Tuning a minibinder against a Gfo/Idh/MocA family oxidoreductase

The target is a Gfo/Idh/MocA family oxidoreductase from Bacteriovoracales.

Target sequence: MSKVKVASIGYGHLGQWHAQKAYNLDNCELIAIVEPFAANQEKANEKYPDIKVVSDIKEVIGEIDAAVIATPTSFHFEIAKFLLQEGKHVFCEKPVTVTVEEAKDLKIIASEKGVKLQVGHSERCHQVWERLEEFKDITANSSVATIVRNSPFKGRAADVGVVEDLMIHDLDLALMLFGKPKSIRAYGMKVLTDKFDHVKALLSYGDRLVTIENSRNDVKTERSVQINSAKGILRVDLLNNKASYSTDIKAGEEQVINEFDYEKRDHLLIEQERFYNSILNNTKEFVTIDDGIAAMELIAAVNESLEKNIEVELN

Starting binder sequence: MKLSDLTPEDRQKIEDYVENEIGGPATEESLEMLFNNLREEFRREWIEEYGEEPDEDSDEFRELFRGYL

Predicted complex (target, then binder):
Amino acid sequence: MSKVKVASIGYGHLGQWHAQKAYNLDNCELIAIVEPFAANQEKANEKYPDIKVVSDIKEVIGEIDAAVIATPTSFHFEIAKFLLQEGKHVFCEKPVTVTVEEAKDLKIIASEKGVKLQVGHSERCHQVWERLEEFKDITANSSVATIVRNSPFKGRAADVGVVEDLMIHDLDLALMLFGKPKSIRAYGMKVLTDKFDHVKALLSYGDRLVTIENSRNDVKTERSVQINSAKGILRVDLLNNKASYSTDIKAGEEQVINEFDYEKRDHLLIEQERFYNSILNNTKEFVTIDDGIAAMELIAAVNESLEKNIEVELN
Amino acid sequence: MKLSDLTPEDRQKIEDYVENEIGGPATEESLEMLFNNLREEFRREWIEEYGEEPDEDSDEFRELFRGYL
Repeated sequence: MSKVKVASIGYGHLGQWHAQKAYNLDNCELIAIVEPFAANQEKANEKYPDIKVVSDIKEVIGEIDAAVIATPTSFHFEIAKFLLQEGKHVFCEKPVTVTVEEAKDLKIIASEKGVKLQVGHSERCHQVWERLEEFKDITANSSVATIVRNSPFKGRAADVGVVEDLMIHDLDLALMLFGKPKSIRAYGMKVLTDKFDHVKALLSYGDRLVTIENSRNDVKTERSVQINSAKGILRVDLLNNKASYSTDIKAGEEQVINEFDYEKRDHLLIEQERFYNSILNNTKEFVTIDDGIAAMELIAAVNESLEKNIEVELN
Repeated sequence: MKLSDLTPEDRQKIEDYVENEIGGPATEESLEMLFNNLREEFRREWIEEYGEEPDEDSDEFRELFRGYL
């Protein structure tokens, strides 16, 4: 039967989740878990006594079709490069590499080898995005969009700023919804740490302005997308899986509001399942390496805008 | 320390993390997996900071871990 033989690489925090998804999916067979750290190997052996746990991907390279990379980011490039050069399909967690140059190198290798290279931008898995065609008049004619991701401060992840920790998600959503902007202007404050804890980014498309607000200094969590057009307004509450849309905006007329809930689902499971289906059906990756490169370029532009206090042009 | 030791409010933080940051359903299995990972991360940070194993049943550990969540 058509199943993708896969290795799950990394058994740390996120790697444990990915191994679980690969173990339970019907369109792949988990051949091995690759983890060099002995304590994590012990956890993997205890959880999956029927799955081979090895220290090095080279030990199983001849047995697999694909791999899922969920290691720390600094290891992504060398592991992915080796796998792609060996003709293996790769799923790699975001950010795909440390540098854009590394990601471009992976793109070339994947193209030359004719293999899939998917990036783990899981915010694209919200079910509401499958309904975007229903809202095409709103999204295609939008003049303004607002993306918000605010949270209370937590002790974890305080060693990085909100741009790296939070905004990568919303920049990817903006890429999915509207494509690459012409320019970015960002403003930020170091409120609770020596890193930017509150950032507002303005993405200009010329005829559309997209704003992103990310913070970790709020009293409550908010995750939302609002898209405004003359054809109506779409509002999505990503936290509660609720959405609403309105009719055309006309002077003096009351708008009709239509509300709906959408399914909360397992995004890591879905992105892996779609990766394996892209291999089995020979279809385009759910999230391409070009999408991953573009997200990294937007992160770099936001950081440059913050550091230099300028508007950054994208070409 | 166990997932069942958390107050409903602190358990909700774990549920929120699974649902909103990882993007999966908050099942007992997924909550246990995340809880254990975060506890182990915090334990490692504790050892790095203080040079000794924490008493995970102490009020100090529990209070500081709650802030980590």

Every structure and outcome here is a computer prediction, with nothing measured in the lab.

Problem: Binder Tyr68 rests against target Gly155 and Arg156, and its backbone hydrogen bonds to that arginine. What does Tyr68 to Phe do?

Solution: The substitution is predicted to be tolerated. Phe68 keeps the packing and backbone bond with Arg156, so the hydroxyl seems dispensable. The starting design remains the running best.

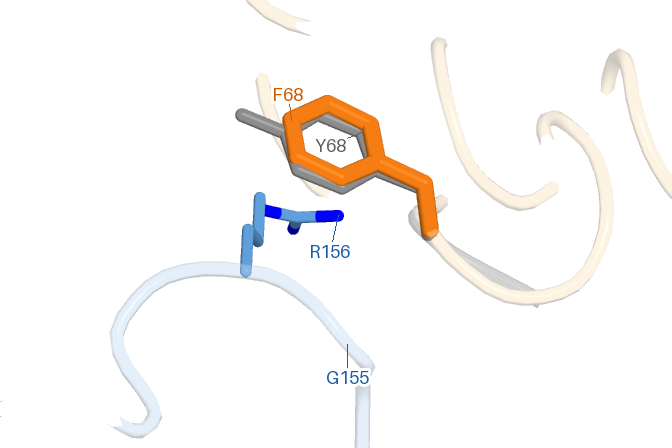
Tyr68 to Phe beside target Gly155 and Arg156, with the old side chain gray, the new one orange and target residues blue. These views use one predicted model apiece and draw its polar contacts as dashes; only those that persist from model to model count as bonds in the text.

Problem: Binder Asn37 touches target His13 and hydrogen bonds to target Gln16, while binder Gly67 bonds backbone to backbone with target Gly155. How do Asn37 to Ser and Gly67 to Gln fare together?

Solution: Predicted affinity holds steady, and neither is kept. Ser37 only grazes His13, Gln67 retains the backbone bond, and binder Glu21 loses its salt bridges to target Lys154 and Arg156. The design can apparently spare some polar contacts.

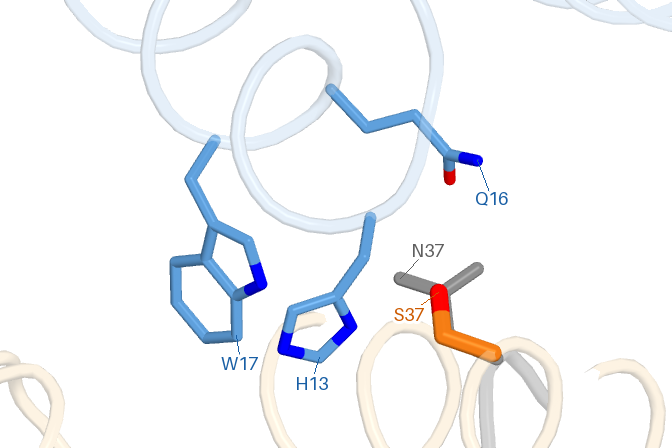
Asn37 to Ser near target His13, Gln16 and Trp17.

Problem: Binder Ile22 lies against target Trp17 and Leu268. What happens when Ile22 to Val joins Asn37 to Val, at the position facing target His13 and Gln16?

Solution: The pair is expected to hurt. The binder cannot be placed reliably, so no contacts explain the loss, and neither substitution can be blamed alone.

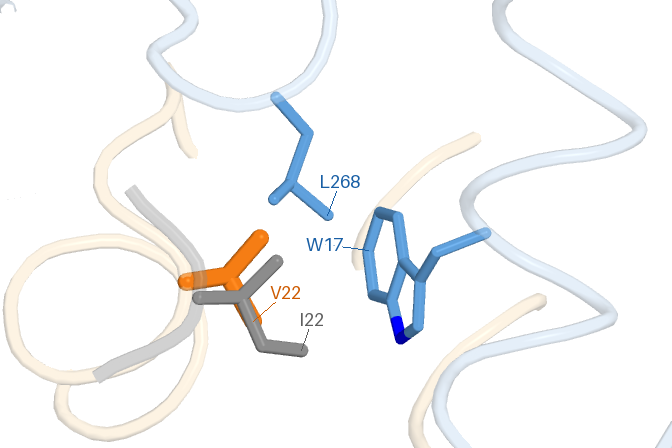
Ile22 to Val beside target Trp17 and Leu268.

Problem: Binder Leu34, in the second helix, just brushes target His13 and Trp17. Does Leu34 to Ile matter?

Solution: It is predicted to impair binding, and the pose becomes uncertain. Isoleucine branches closer to the backbone, which may disturb the helix or its packing, though that is only a guess.

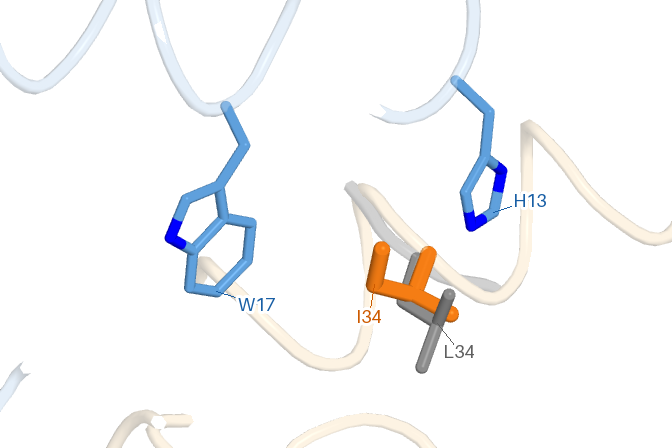
Leu34 to Ile near target His13 and Trp17.

Problem: Binder Glu21, in the first helix, forms salt bridges with target Lys154 and Arg156. What comes of Glu21 to Tyr?

Solution: Predicted affinity decreases sharply, and no dependable pose emerges. A bulky neutral ring may suit this positive patch poorly. The salt bridges are unlikely to be the whole story, since they vanished harmlessly in round two.

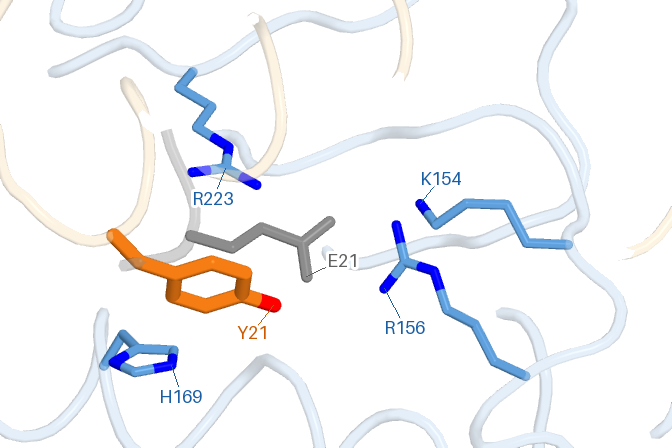
Glu21 to Tyr, laid onto the earlier pose, with target Lys154, Arg156, His169 and Arg223.

Problem: Binder Tyr17 hydrogen bonds to target His13 and leans on both it and target Arg156. Binder Gly23, in a loop, makes a backbone bond with target His267. What about Tyr17 to Leu with Gly23 to Leu?

Solution: No real change in binding is predicted, so the starting design stays. Leu17 touches only Arg156, while Leu23 keeps the backbone bond and nestles against target Glu123 and His267. Other contacts fade, including binder Ile22's with target Leu268, so gains and losses may cancel.

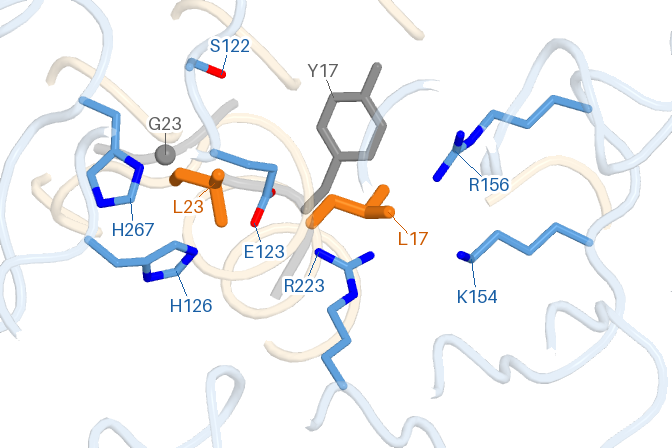
Gly23 to Leu and Tyr17 to Leu, with target residues including Glu123, Arg156 and His267.

Problem: Binder Ser30, in the second helix, sits against target Trp17. What is the effect of Ser30 to Asp?

Solution: This is expected to help, and it becomes the running best. Asp30 hydrogen bonds to target Gln20. Nearby, binder Glu21 settles against target Trp17 while losing its bridge to Lys154, and binder Ile22 gains a backbone bond to target His267. A short hydrogen bond acceptor may help seat the binder around Trp17.

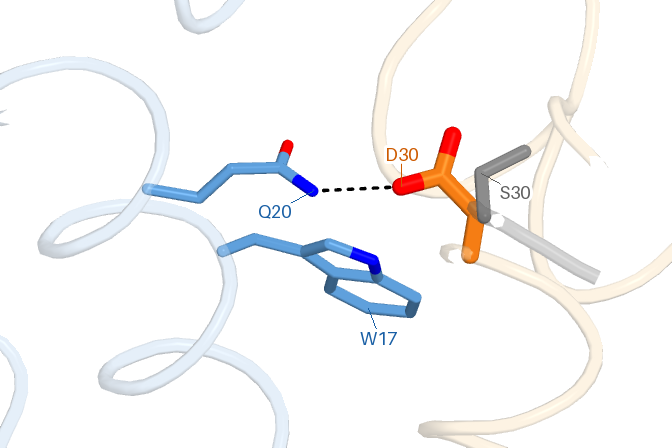
Ser30 to Asp beside target Trp17 and Gln20.

Problem: Binder Asn20 now touches and hydrogen bonds to target Arg223. Does Asn20 to Gln make a difference?

Solution: The variant is expected to bind about as well and is not adopted. The longer amide makes the same contacts with Arg223, so extra reach alone seems to add little. Binder Asp30's bond to target Gln20 disappears without apparent cost.

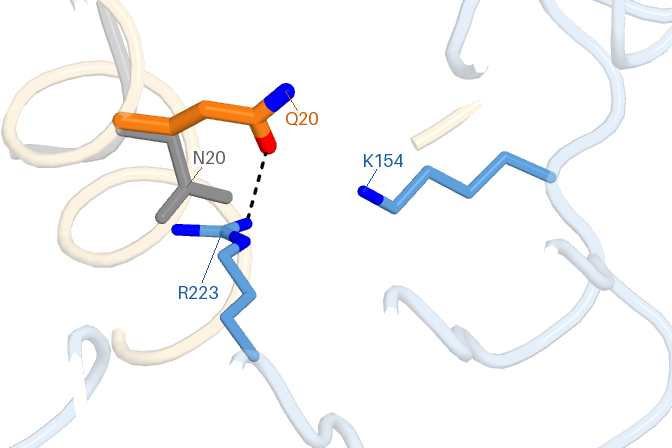
Asn20 to Gln near target Lys154 and Arg223.

Problem: Binder Ile22 touches target Trp17 and Leu268, and its backbone bonds to target His267 and Leu268. Binder Asp30 bonds to target Gln20. How do Ile22 to Pro and Asp30 to Glu turn out?

Solution: Together they are predicted to be very damaging, leaving no trustworthy pose. Proline lacks a backbone NH and could distort the end of the first helix, while glutamate could be too long for its site. This round cannot separate the two.

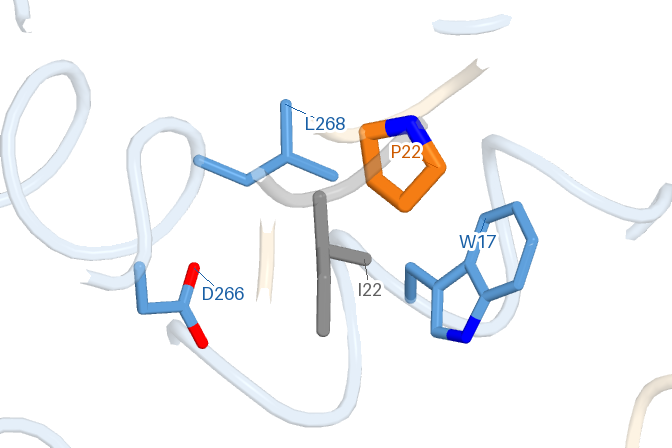
Ile22 to Pro, laid onto the earlier pose, with target Trp17, Asp266 and Leu268.

Problem: What does Ile22 to His do alone, at that same binder position against target Trp17 and Leu268?

Solution: The variant is expected to be a weaker binder. His22 still touches both and also reaches target Leu14, but the backbone bonds to His267 and Leu268 are gone, as is binder Asp30's bond to target Gln20. A polar ring probably fits this greasy spot poorly and displaces the backbone.

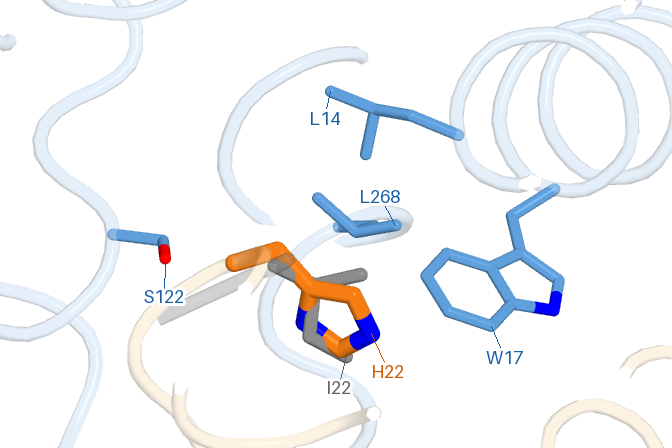
Ile22 to His, with the old binder laid onto the new pose, among target Leu14, Trp17, Ser122 and Leu268.

Problem: Binder Met33 lies across target Gln16 and Trp17, and binder Glu40 forms a salt bridge with target Lys43. What follows from Met33 to Phe plus Glu40 to Leu?

Solution: The pair is predicted to impair binding severely, and the binder's position becomes unclear. A rigid ring may not fit where flexible methionine did, and leucine cannot form the salt bridge. Either or both could be responsible.

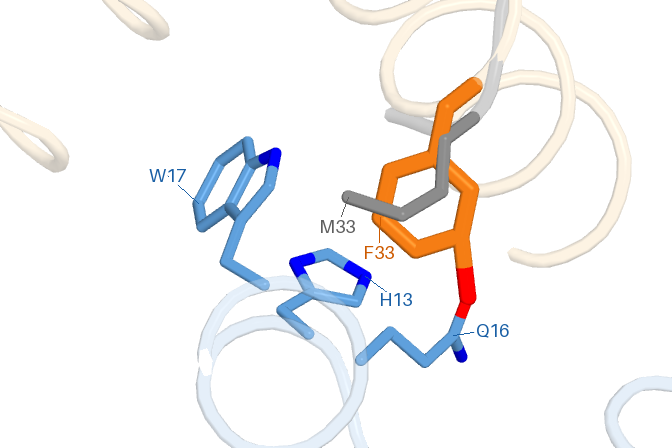
Met33 to Phe near target His13, Gln16 and Trp17.

Problem: Binder Asn20 hydrogen bonds to target Arg223, and binder Ile22 contacts target Trp17 and Leu268. Where do Asn20 to Glu and Ile22 to Val lead?

Solution: Predicted affinity increases, and both enter the running best. Glu20 forms salt bridges with target Lys154 and Arg223. Val22 gives up side-chain contact with Leu268 but keeps Trp17 and the backbone bonds. Charge pairing is a plausible reason, since similarly sized glutamine changed little at position 20, but neither substitution was tested alone.

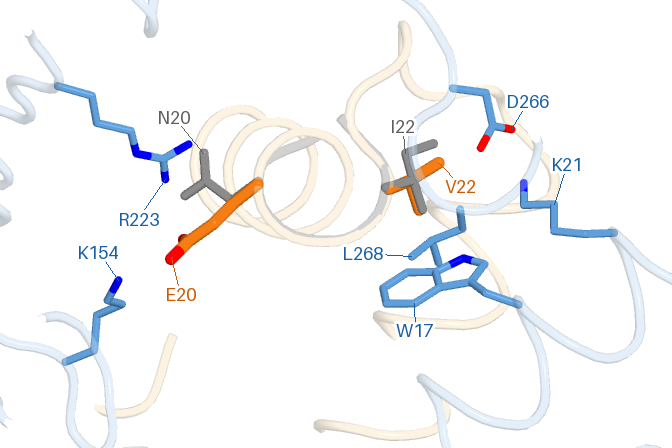
Ile22 to Val and Asn20 to Glu, with target residues including Trp17, Lys154, Arg223 and Leu268.

Problem: Binder Val22 rests on target Trp17 and bonds through its backbone to target His267 and Leu268. How does Val22 to Arg compare?

Solution: It is expected to hurt. Arg22 keeps the backbone bonds and gains a salt bridge to target Asp266, but it leaves Trp17 and comes close to positively charged target Lys21. Repulsion and lost hydrophobic packing likely outweigh the new bridge.

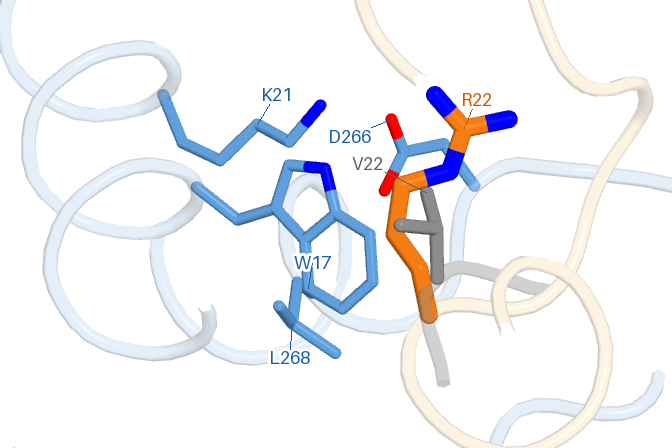
Val22 to Arg among target Trp17, Lys21, Asp266 and Leu268.

Problem: Binder Tyr17 hydrogen bonds to target His13 and touches target Arg156. What does Tyr17 to Leu do by itself?

Solution: The swap is predicted to be tolerated, and the running best stands. Leu17 stays against Arg156, while binder Glu21 picks up hydrogen bonds to target His13 and Trp17, perhaps covering for the missing hydroxyl.

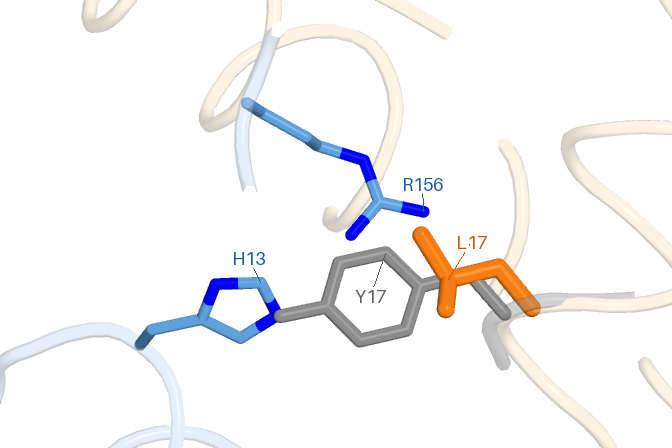
Tyr17 to Leu near target His13 and Arg156.

Problem: Binder Glu29, in the second helix, makes a salt bridge with target Lys47. What is the result of Glu29 to Trp?

Solution: The substitution is predicted to be advantageous and joins the running best. Trp29 spreads over target Gln16, Gln20 and Lys47, and binder Glu19 gains packing against target Lys264. These long polar side chains have nonpolar stems, and covering them with a broad ring may be worth more than the salt bridge.

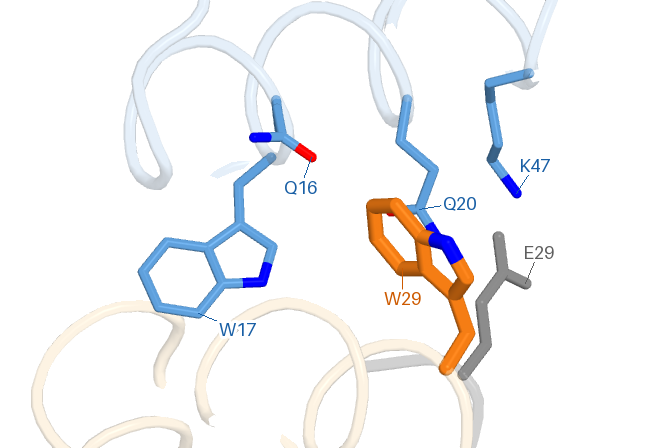
Glu29 to Trp among target Gln16, Trp17, Gln20 and Lys47.

Problem: Binder Leu38 makes only glancing contact with target Arg156. What does Leu38 to Phe bring?

Solution: Predicted affinity decreases. Phe38 does pack against Arg156, but binder Val22 loses its backbone bond to target Leu268, and binder Glu19 and Asn37 lose packing with target Lys264 and His13, respectively. The larger ring may nudge the binder out of its seat.

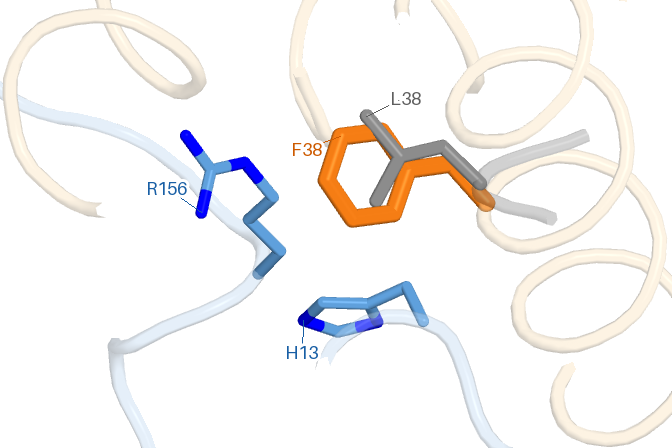
Leu38 to Phe near target His13 and Arg156.

Problem: Binder Gly24, in the loop, bonds backbone to backbone with target Arg265. What happens when Gly24 to Leu accompanies Leu38 to Phe, at the position grazing target Arg156?

Solution: The pair is expected to neither help nor hurt, and is not carried forward. Leu24 trades the backbone bond for packing along target Lys264, Arg265 and Asp266, and Phe38 again meets Arg156. Since Phe38 alone was predicted to hurt, Leu24 seems to offset its cost.

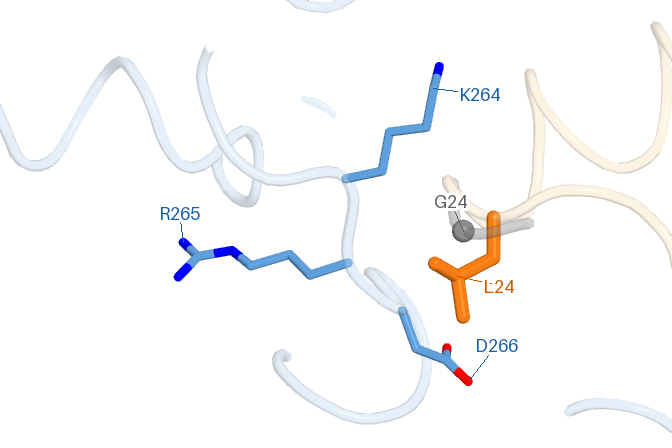
Gly24 to Leu beside target Lys264, Arg265 and Asp266.

The best design overall carries Asn20 to Glu, Ile22 to Val, Glu29 to Trp and Ser30 to Asp. It is expected to be a much stronger binder than the starting design, and its interface is predicted with confidence.

Final binder sequence: MKLSDLTPEDRQKIEDYVEEEVGGPATEWDLEMLFNNLREEFRREWIEEYGEEPDEDSDEFRELFRGYL

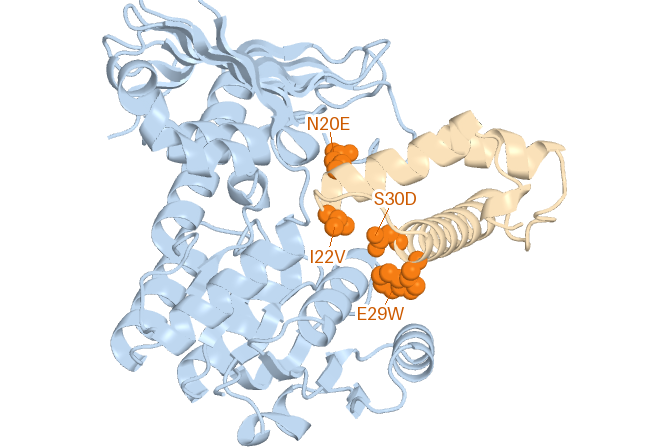
The final complex, with the target pale blue, the binder pale orange and the side chains that differ from the start as orange spheres.

The predictions favor a binder that surrounds target Trp17 and neighboring His13. Binder Val18, Glu21, Val22, Met33 and Leu34 pack around the tryptophan, and Asp30 hydrogen bonds to it in the final model. Binder position 22 does best with a compact aliphatic side chain, position 30 with a short acid, and position 29 with a broad aromatic over target Gln16, Gln20 and Lys47.

Around that center, binder acids meet target positive charges: Glu19 with Lys264, Glu20 with Arg223 and Glu40 with Lys43. Backbone bonds tie binder positions 22 and 24 to target Arg265, His267 and Leu268, and binder positions 67 to 69 to target Gly155 and Arg156. Binder positions 17 and 68 accept leucine and phenylalanine, respectively, in place of tyrosine.

In the binder, the predictions disfavor tyrosine at 21, histidine or arginine at 22, isoleucine at 34 and phenylalanine alone at 38. They also argue against Val22 with Val37, Pro22 with Glu30, and Phe33 with Leu40, although those were judged only as pairs.